Student: The target is S-adenosylmethionine tRNA ribosyltransferase from Actinomycetes, possibly just one domain: MDRMEEMDRQLGLRLEKAIMSLLERRADTASICPSDAARAVYEGDDDGWRALMEPARRAAWRLVNDGEVEVTQGGRPVVETETRGPVRIRRARR

The starting nanobody, numbered sequentially along its chain, is: EVQLVESGGGLVRAGGSLRLSCAASLRTLSSITSIVGWFRQDPGKEREFVAAISLAVGLTSYPDSVKGRFTISKDNARNAVYLQMNNLKPEDTAVYYCAVDLNYFRRGNEFDYWGQGTQVTVSS

Folding the sequences together gives this model.
Amino acid sequence: MDRMEEMDRQLGLRLEKAIMSLLERRADTASICPSDAARAVYEGDDDGWRALMEPARRAAWRLVNDGEVEVTQGGRPVVETETRGPVRIRRARR
Amino acid sequence: EVQLVESGGGLVRAGGSLRLSCAASLRTLSSITSIVGWFRQDPGKEREFVAAISLAVGLTSYPDSVKGRFTISKDNARNAVYLQMNNLKPEDTAVYYCAVDLNYFRRGNEFDYWGQGTQVTVSS
């Protein structure tokens, strides 16, 4: 149903906002994990935030496409099609 | 493997308010992928979507017909979901059902369990 598509879009936007808010509260060179965003939006005390990991990664890549952040591995920017394994998110450099 | 019981329905004059409750038993609704919805149905008509809430993140969705008048909310501690209905109109008259989709992010968009319904009647 189209109502579920709307909830998916709203989830994505909320995760994007969480990513940017977490980065704003940290040092300018700091990075976060997608799990930090998943936990920030999740309303529960268990490990259910894990279901939000894939949406959080997609939100990070959308922010890369908008020029707001970089996704890194080992401190180096990476591209979505070449990326496997854990990543970090940081503000885009100038 | 979850039971849903609606309550709070009744007769109210147009412009009035009602609060519906959907209490779950046998299983906790706070599953990571659960969506709870409210639906309504007049005799002889198809069931109409009224409201939904994502239990994991608290996101809500409403059709235009009720937006601004109805508010869905959750209380995970009580294993319950509520529908606050304000500024009720005669066209809101229906049997209201709550339903749950336990695996929204994995299985898609069908609701697995349904309550028995509670009647809401709005008179002029």

Tutor: The structures and binding outcomes here are all computed predictions, with no experimental measurements behind them.

Student: The first trial makes L59R and S61T in CDR2. L59 rests against the target's Q10, L11 and R14, and S61 against its M7. What happens?

Tutor: Predicted binding is reduced, and the variant has no reliable pose. Arginine may be unwelcome beside the target's positive R14, though S61T could also contribute. The starting design remains our reference, the best so far.

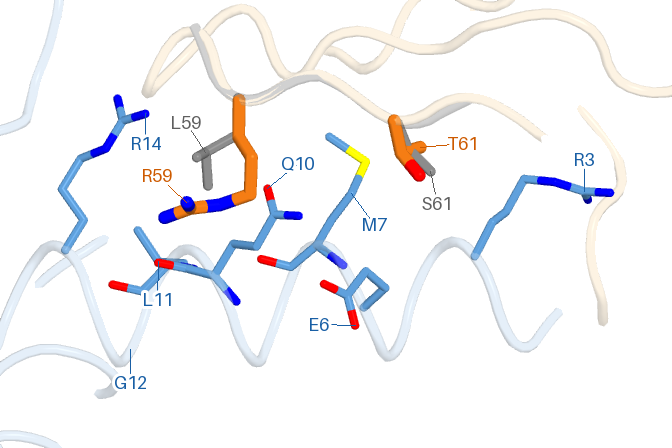
L59R and S61T overlaid on the earlier pose near target M7, Q10, L11 and R14, with old side chains gray, new ones orange and target residues blue. In every panel, a dashed line is a polar contact in that particular model; the discussion ignores those that don't recur across predictions.

Student: What about I32V in CDR1 with A52S in CDR2? I32 lies against the target's G48, while A52 grazes its M7.

Tutor: The pair is predicted to be damaging. With the binder's placement uncertain, there are no contacts to explain why, and we keep neither mutation.

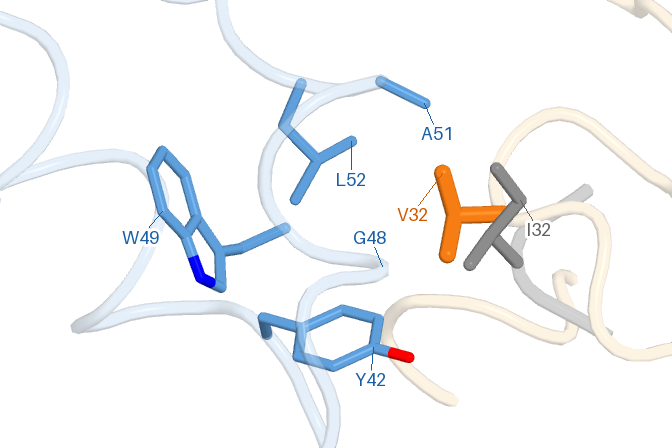
I32V beside target Y42, G48, A51 and L52.

Student: In CDR2, V57 packs against the target's L11 and V41, and its backbone hydrogen-bonds to R14. How does V57R fare?

Tutor: It reduces predicted binding and is dropped. No dependable pose emerges, but a long, charged side chain probably fits poorly between hydrophobic residues, especially with the target's R14 nearby.

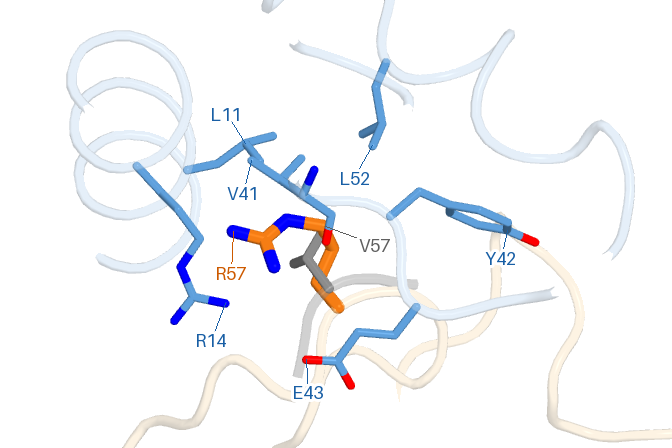
V57R overlaid on the earlier pose near target L11, R14 and V41.

Student: Suppose we combine L59F with F111Y in CDR3. L59 contacts the target's Q10, L11 and R14, and F111 its M4.

Tutor: Predicted binding is reduced, so the reference stands. The pose is too uncertain to say whether the ring at 59 or the added hydroxyl at 111 is responsible.

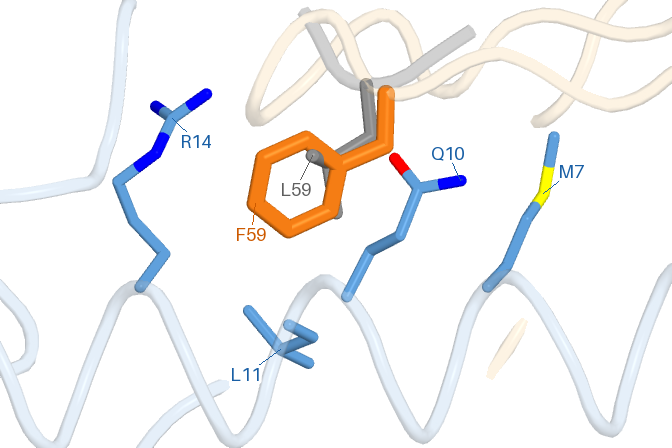
L59F near target M7, Q10, L11 and R14.

Student: And I53Y in CDR2 with N109F in CDR3? I53 only brushes the target's M7, and N109 its M1 and M4.

Tutor: These are predicted to be tolerated, with no gain to carry forward. Y53 stays marginal and F109 packs against the target's M4, while framework K74 loses its salt bridge to the target's E43. The gain and loss may cancel.

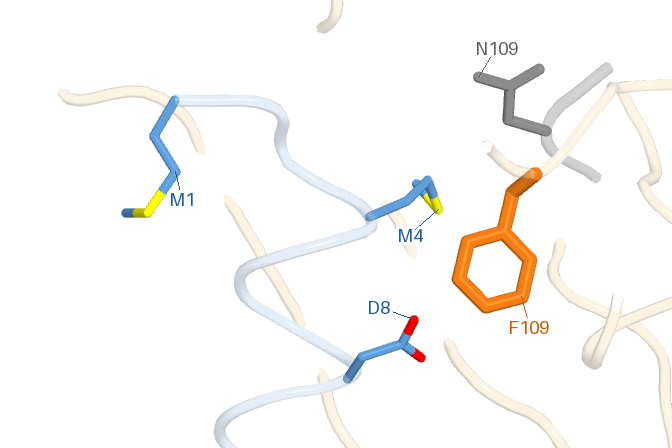
N109F near target M1, M4 and D8.

Student: Next come I35F in CDR1 and L59T. I35 sits against the target's M7, and L59 against its Q10, L11 and R14.

Tutor: Together they are predicted to be damaging and are set aside. No trustworthy pose results. Phenylalanine might crowd the target's M7, or threonine might offer too little nonpolar surface.

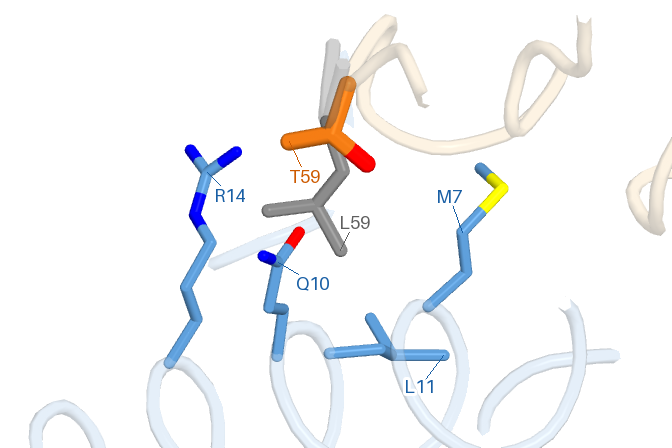
L59T near target M7, Q10, L11 and R14.

Student: S30 in CDR1 makes only glancing contact with the target's Y42 and D46. What does S30N do?

Tutor: Predicted binding is improved, making this the new reference. N30 touches the same residues just as lightly, and F105 in CDR3 loses its packing against the target's L52, so the contacts don't explain the gain.

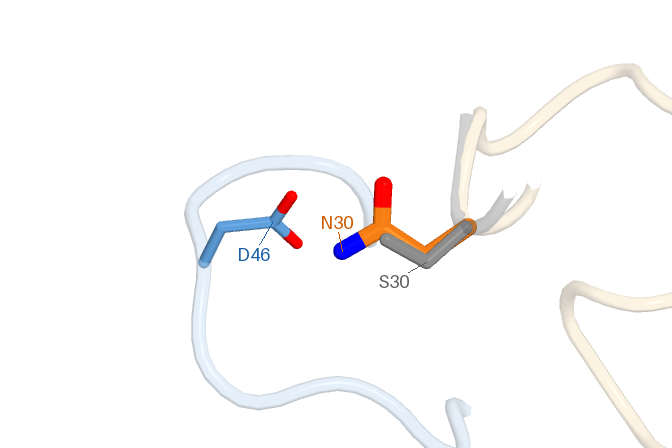
S30N near target D46.

Student: In this reference, Y104 in CDR3 leans on the target's L11. How about Y104F?

Tutor: Predicted binding is essentially unchanged, and we keep tyrosine. F104 only skims the target's M4 and L11. The hydroxyl seems dispensable in this setting.

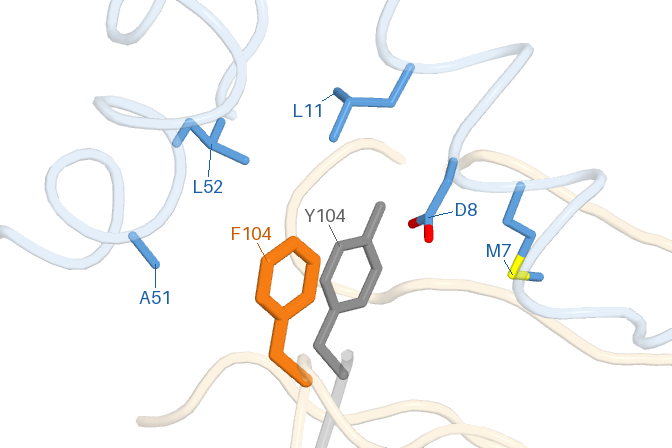
Y104F near target M7, D8 and L11.

Student: Take I32G with L59I. I32 now packs against the target's Y42, G48 and A51, and L59 against its Q10, L11 and R14.

Tutor: Predicted binding is greatly improved, and both mutations enter the reference. G32 touches the target only lightly. I59 keeps leucine's partners and adds the target's M7, while the binder's N109 settles against M4. Removing bulk at 32 may let the binder seat better, and isoleucine's branching may suit the helix, but their contributions can't be separated.

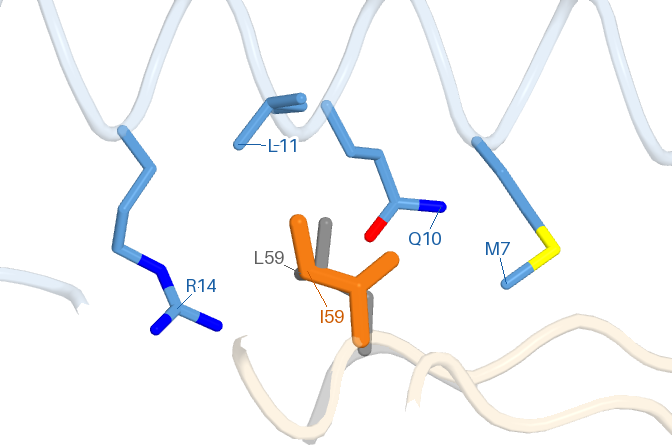
L59I against target M7, Q10, L11 and R14.

Student: What of I35M and N109V? I35 contacts the target's M7, and N109 its M4.

Tutor: This combination is predicted to be damaging, so it goes no further. M35 reaches the target's M4 as well as M7, and V109 still contacts M4. Nothing there explains the decline, and evidently an added contact need not help.

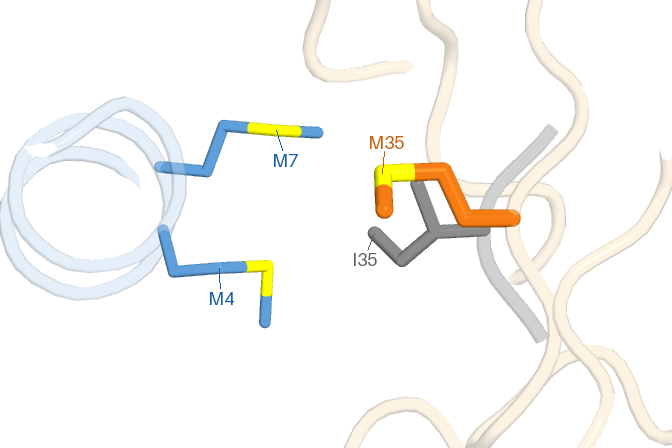
I35M near target M4 and M7.

Student: Now G32L and I59L. G32 grazes the target's Y42, G48, A51 and L52, while I59 covers its M7, Q10, L11 and R14.

Tutor: Predicted binding is sharply reduced, and the reference holds. L32 presses against the target's G48, and L59 lacks the M7 contact. The binder's V57 gains the target's L52, but F105 loses P55. This nearly reverses I32G and L59I, suggesting again that one or both matter.

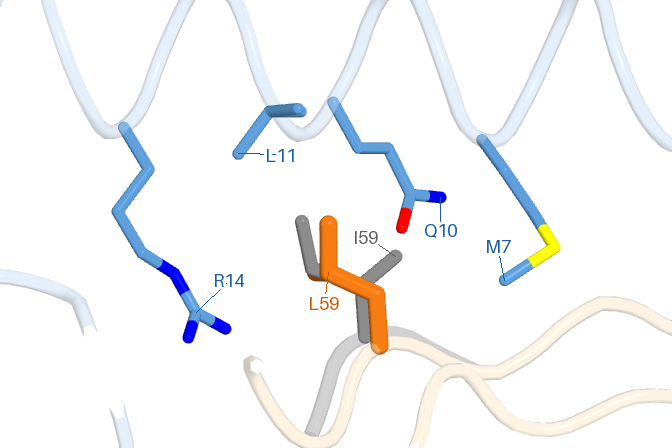
I59L near target M7, Q10, L11 and R14.

Student: How do S54R in CDR2 and F105Y do? S54 hardly reaches the target's M7, while F105 rests on its L11, A51 and P55.

Tutor: They are predicted to be tolerated, but aren't adopted. R54 packs against the target's M7 and forms a salt bridge with D8. Y105 hydrogen-bonds to the target's A51 backbone and keeps P55. However, it gives up L11, and the binder's I35 loses M7, so the polar gains may merely offset lost packing.

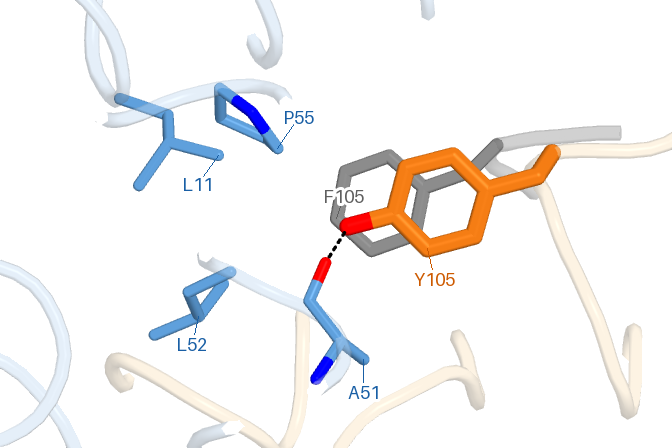
F105Y near target L11, A51, L52 and P55.

Student: Consider G32D with Y104N. G32 lies lightly by the target's Y42, G48, A51 and L52. Y104 now packs against its M4 and hydrogen-bonds to D8.

Tutor: The pair is predicted to be severely damaging and is discarded. D32 meets the target's G48, while N104 has no persistent contact. Although the binder's V57 gains the target's L52, F105 loses A51 and P55, and N109 loses M4. Crowding at 32 and losing the ring at 104 could each disturb the fit.

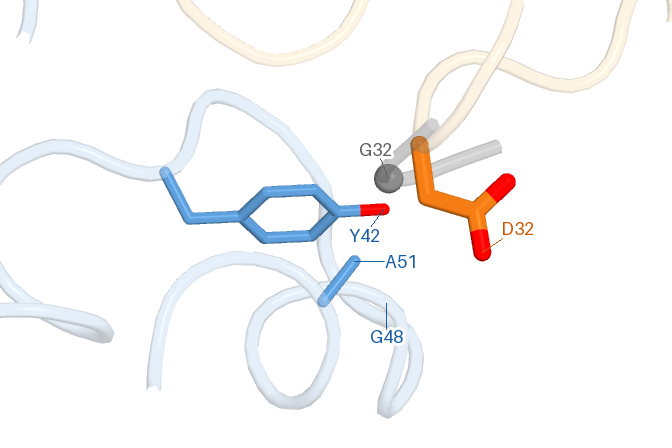
G32D near target Y42, G48 and A51.

Student: What about S54L and F111W? S54 brushes the target's M7, and F111 packs against its M4.

Tutor: They are predicted to be advantageous, and both join the reference. The new residues make only faint contacts, L54 with the target's M7 and L11, and W111 with its R3 and M4. Elsewhere, the binder's A56 gains the target's L52, and Y104 hydrogen-bonds to the backbone of M4 and D8. The benefit may be indirect, through repositioned loops.

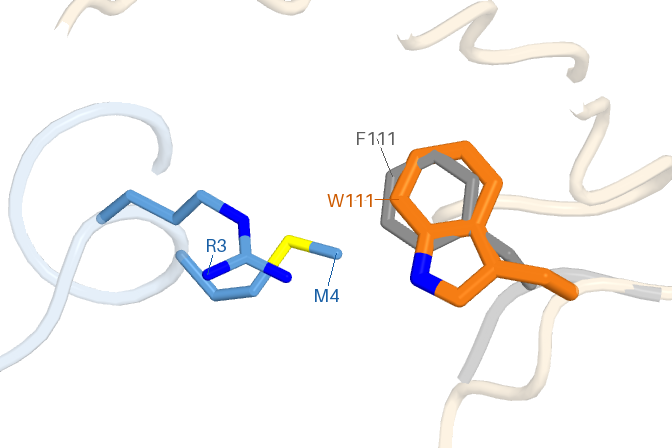
F111W near target R3 and M4.

Student: In CDR2, A56 contacts the target's Y42 and L52 and makes a backbone-to-backbone hydrogen bond with E43. I59 spans its M7, Q10, L11 and R14. What follows from A56R and I59Y?

Tutor: A large reduction in predicted binding, so neither stays. R56 adds hydrogen bonds to the target's Y42 and E43 and a salt bridge to D46, but loses L52. Y59 hydrogen-bonds to Q10 but loses L11. The binder's CDR1 gains contacts, while S61 leaves the target's M7, and K74 and N76 lose contacts with E43. The larger residues probably shift the binder, sacrificing close packing for polar bonds.

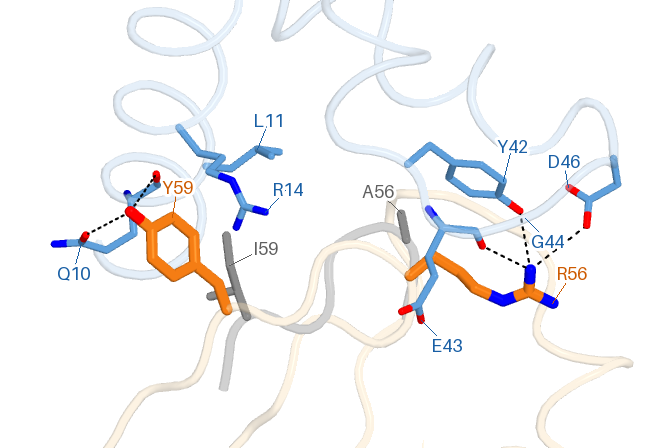
A56R and I59Y near target Q10, L11, R14, Y42, E43 and D46.

Student: In CDR3, try D101L with Y104F. D101 has no lasting target contact, while Y104 both packs against and hydrogen-bonds to the target's M4 and D8.

Tutor: Predicted binding is improved, and this becomes the reference. L101 also stays off the target. F104 trades the hydrogen bonds for packing across the target's M4, M7 and D8. The binder's A52 gains M7, R107 gains M4, and K74 bonds to the E43 backbone. Y104F alone made little difference earlier, so D101L may help shape the loop, though the surrounding sequence has changed too.

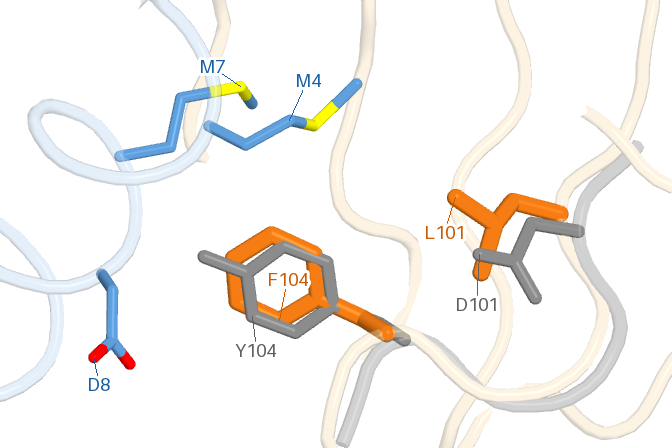
Y104F and D101L with target M4, M7 and D8.

Student: And T33E in CDR1 with F104K? T33 just reaches the target's A51, and F104 lies across its M4, M7 and D8.

Tutor: That is predicted to be highly damaging, leaving the reference as it is. E33 packs against the target's A51, but K104 finds no stable partner, not even the acidic D8. The binder's I35 loses M7, and R107 loses M4. Removing the ring plausibly loosens this hydrophobic cluster, although the charge at 33 may also hurt.

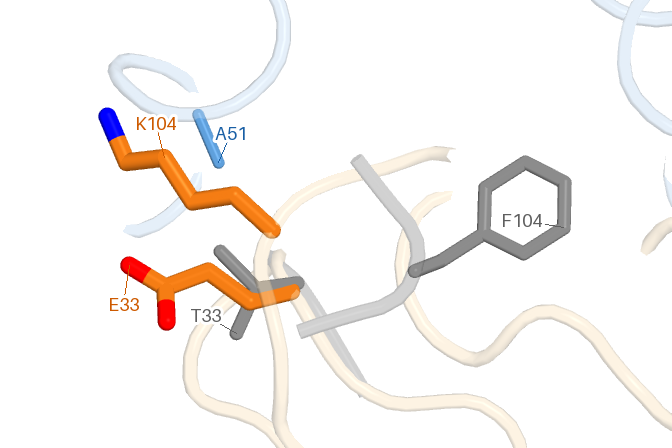
F104K and T33E, with the old binder overlaid on the new pose and target A51 shown.

Student: What happens with I53L and F105R? I53 grazes the target's M7, and F105 nestles among its L11, A51, L52 and P55.

Tutor: Predicted binding is reduced, and both are dropped. L53 remains peripheral. R105 keeps the target's P55 and forms salt bridges with its D8 and E54, but approaches its positive R58. The binder's L54 gains L11, while I59 loses R14 and F104 loses M4 and M7. The salt bridges probably cannot repay the lost packing and nearby repulsion.

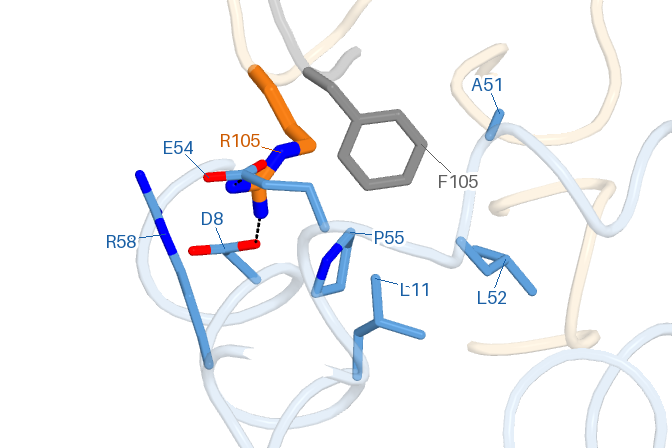
F105R near target D8, L11, E54, P55 and R58.

Student: Which design is best overall?

Tutor: The one carrying S30N, I32G, S54L, L59I, D101L, Y104F and F111W. Its modelled interface is confident, and its predicted binding is greatly improved over the start: EVQLVESGGGLVRAGGSLRLSCAASLRTLNSGTSIVGWFRQDPGKEREFVAAILLAVGITSYPDSVKGRFTISKDNARNAVYLQMNNLKPEDTAVYYCAVLLNFFRRGNEWDYWGQGTQVTVSS

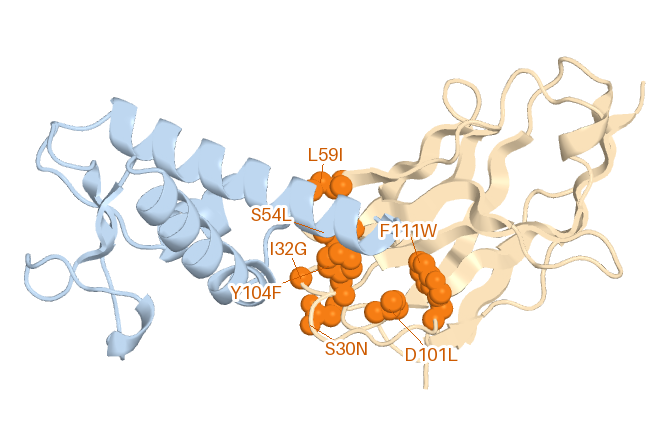
The final complex, with the target pale blue, the binder pale orange and side chains that differ from the start as orange spheres.

Student: So what does this target want from a binder?

Tutor: The predictions favor close, largely hydrophobic packing along its first helix. The binder's I35, F104, R107 and W111 gather around the target's M4, with A52 and S61 helping cover M7 and F49 meeting R3. Compact, branched V57 and I59 cover the target's L11 and R14. A ring suits binder position 105, reaching from the target's L11 to A51, L52 and P55. Small A56 fits beside the target's Y42, while its backbone and framework K74 and N76 hold E43.

They also favor glycine at binder position 32 and aromatics at 104 and 105. They disfavor arginine at 57, bulky replacements at 56 and 59, and exchanging those aromatics for charged or small polar residues. Most of these preferences come from paired mutations, so they are inferences, but extra salt bridges bring no predicted gain here when hydrophobic packing is lost.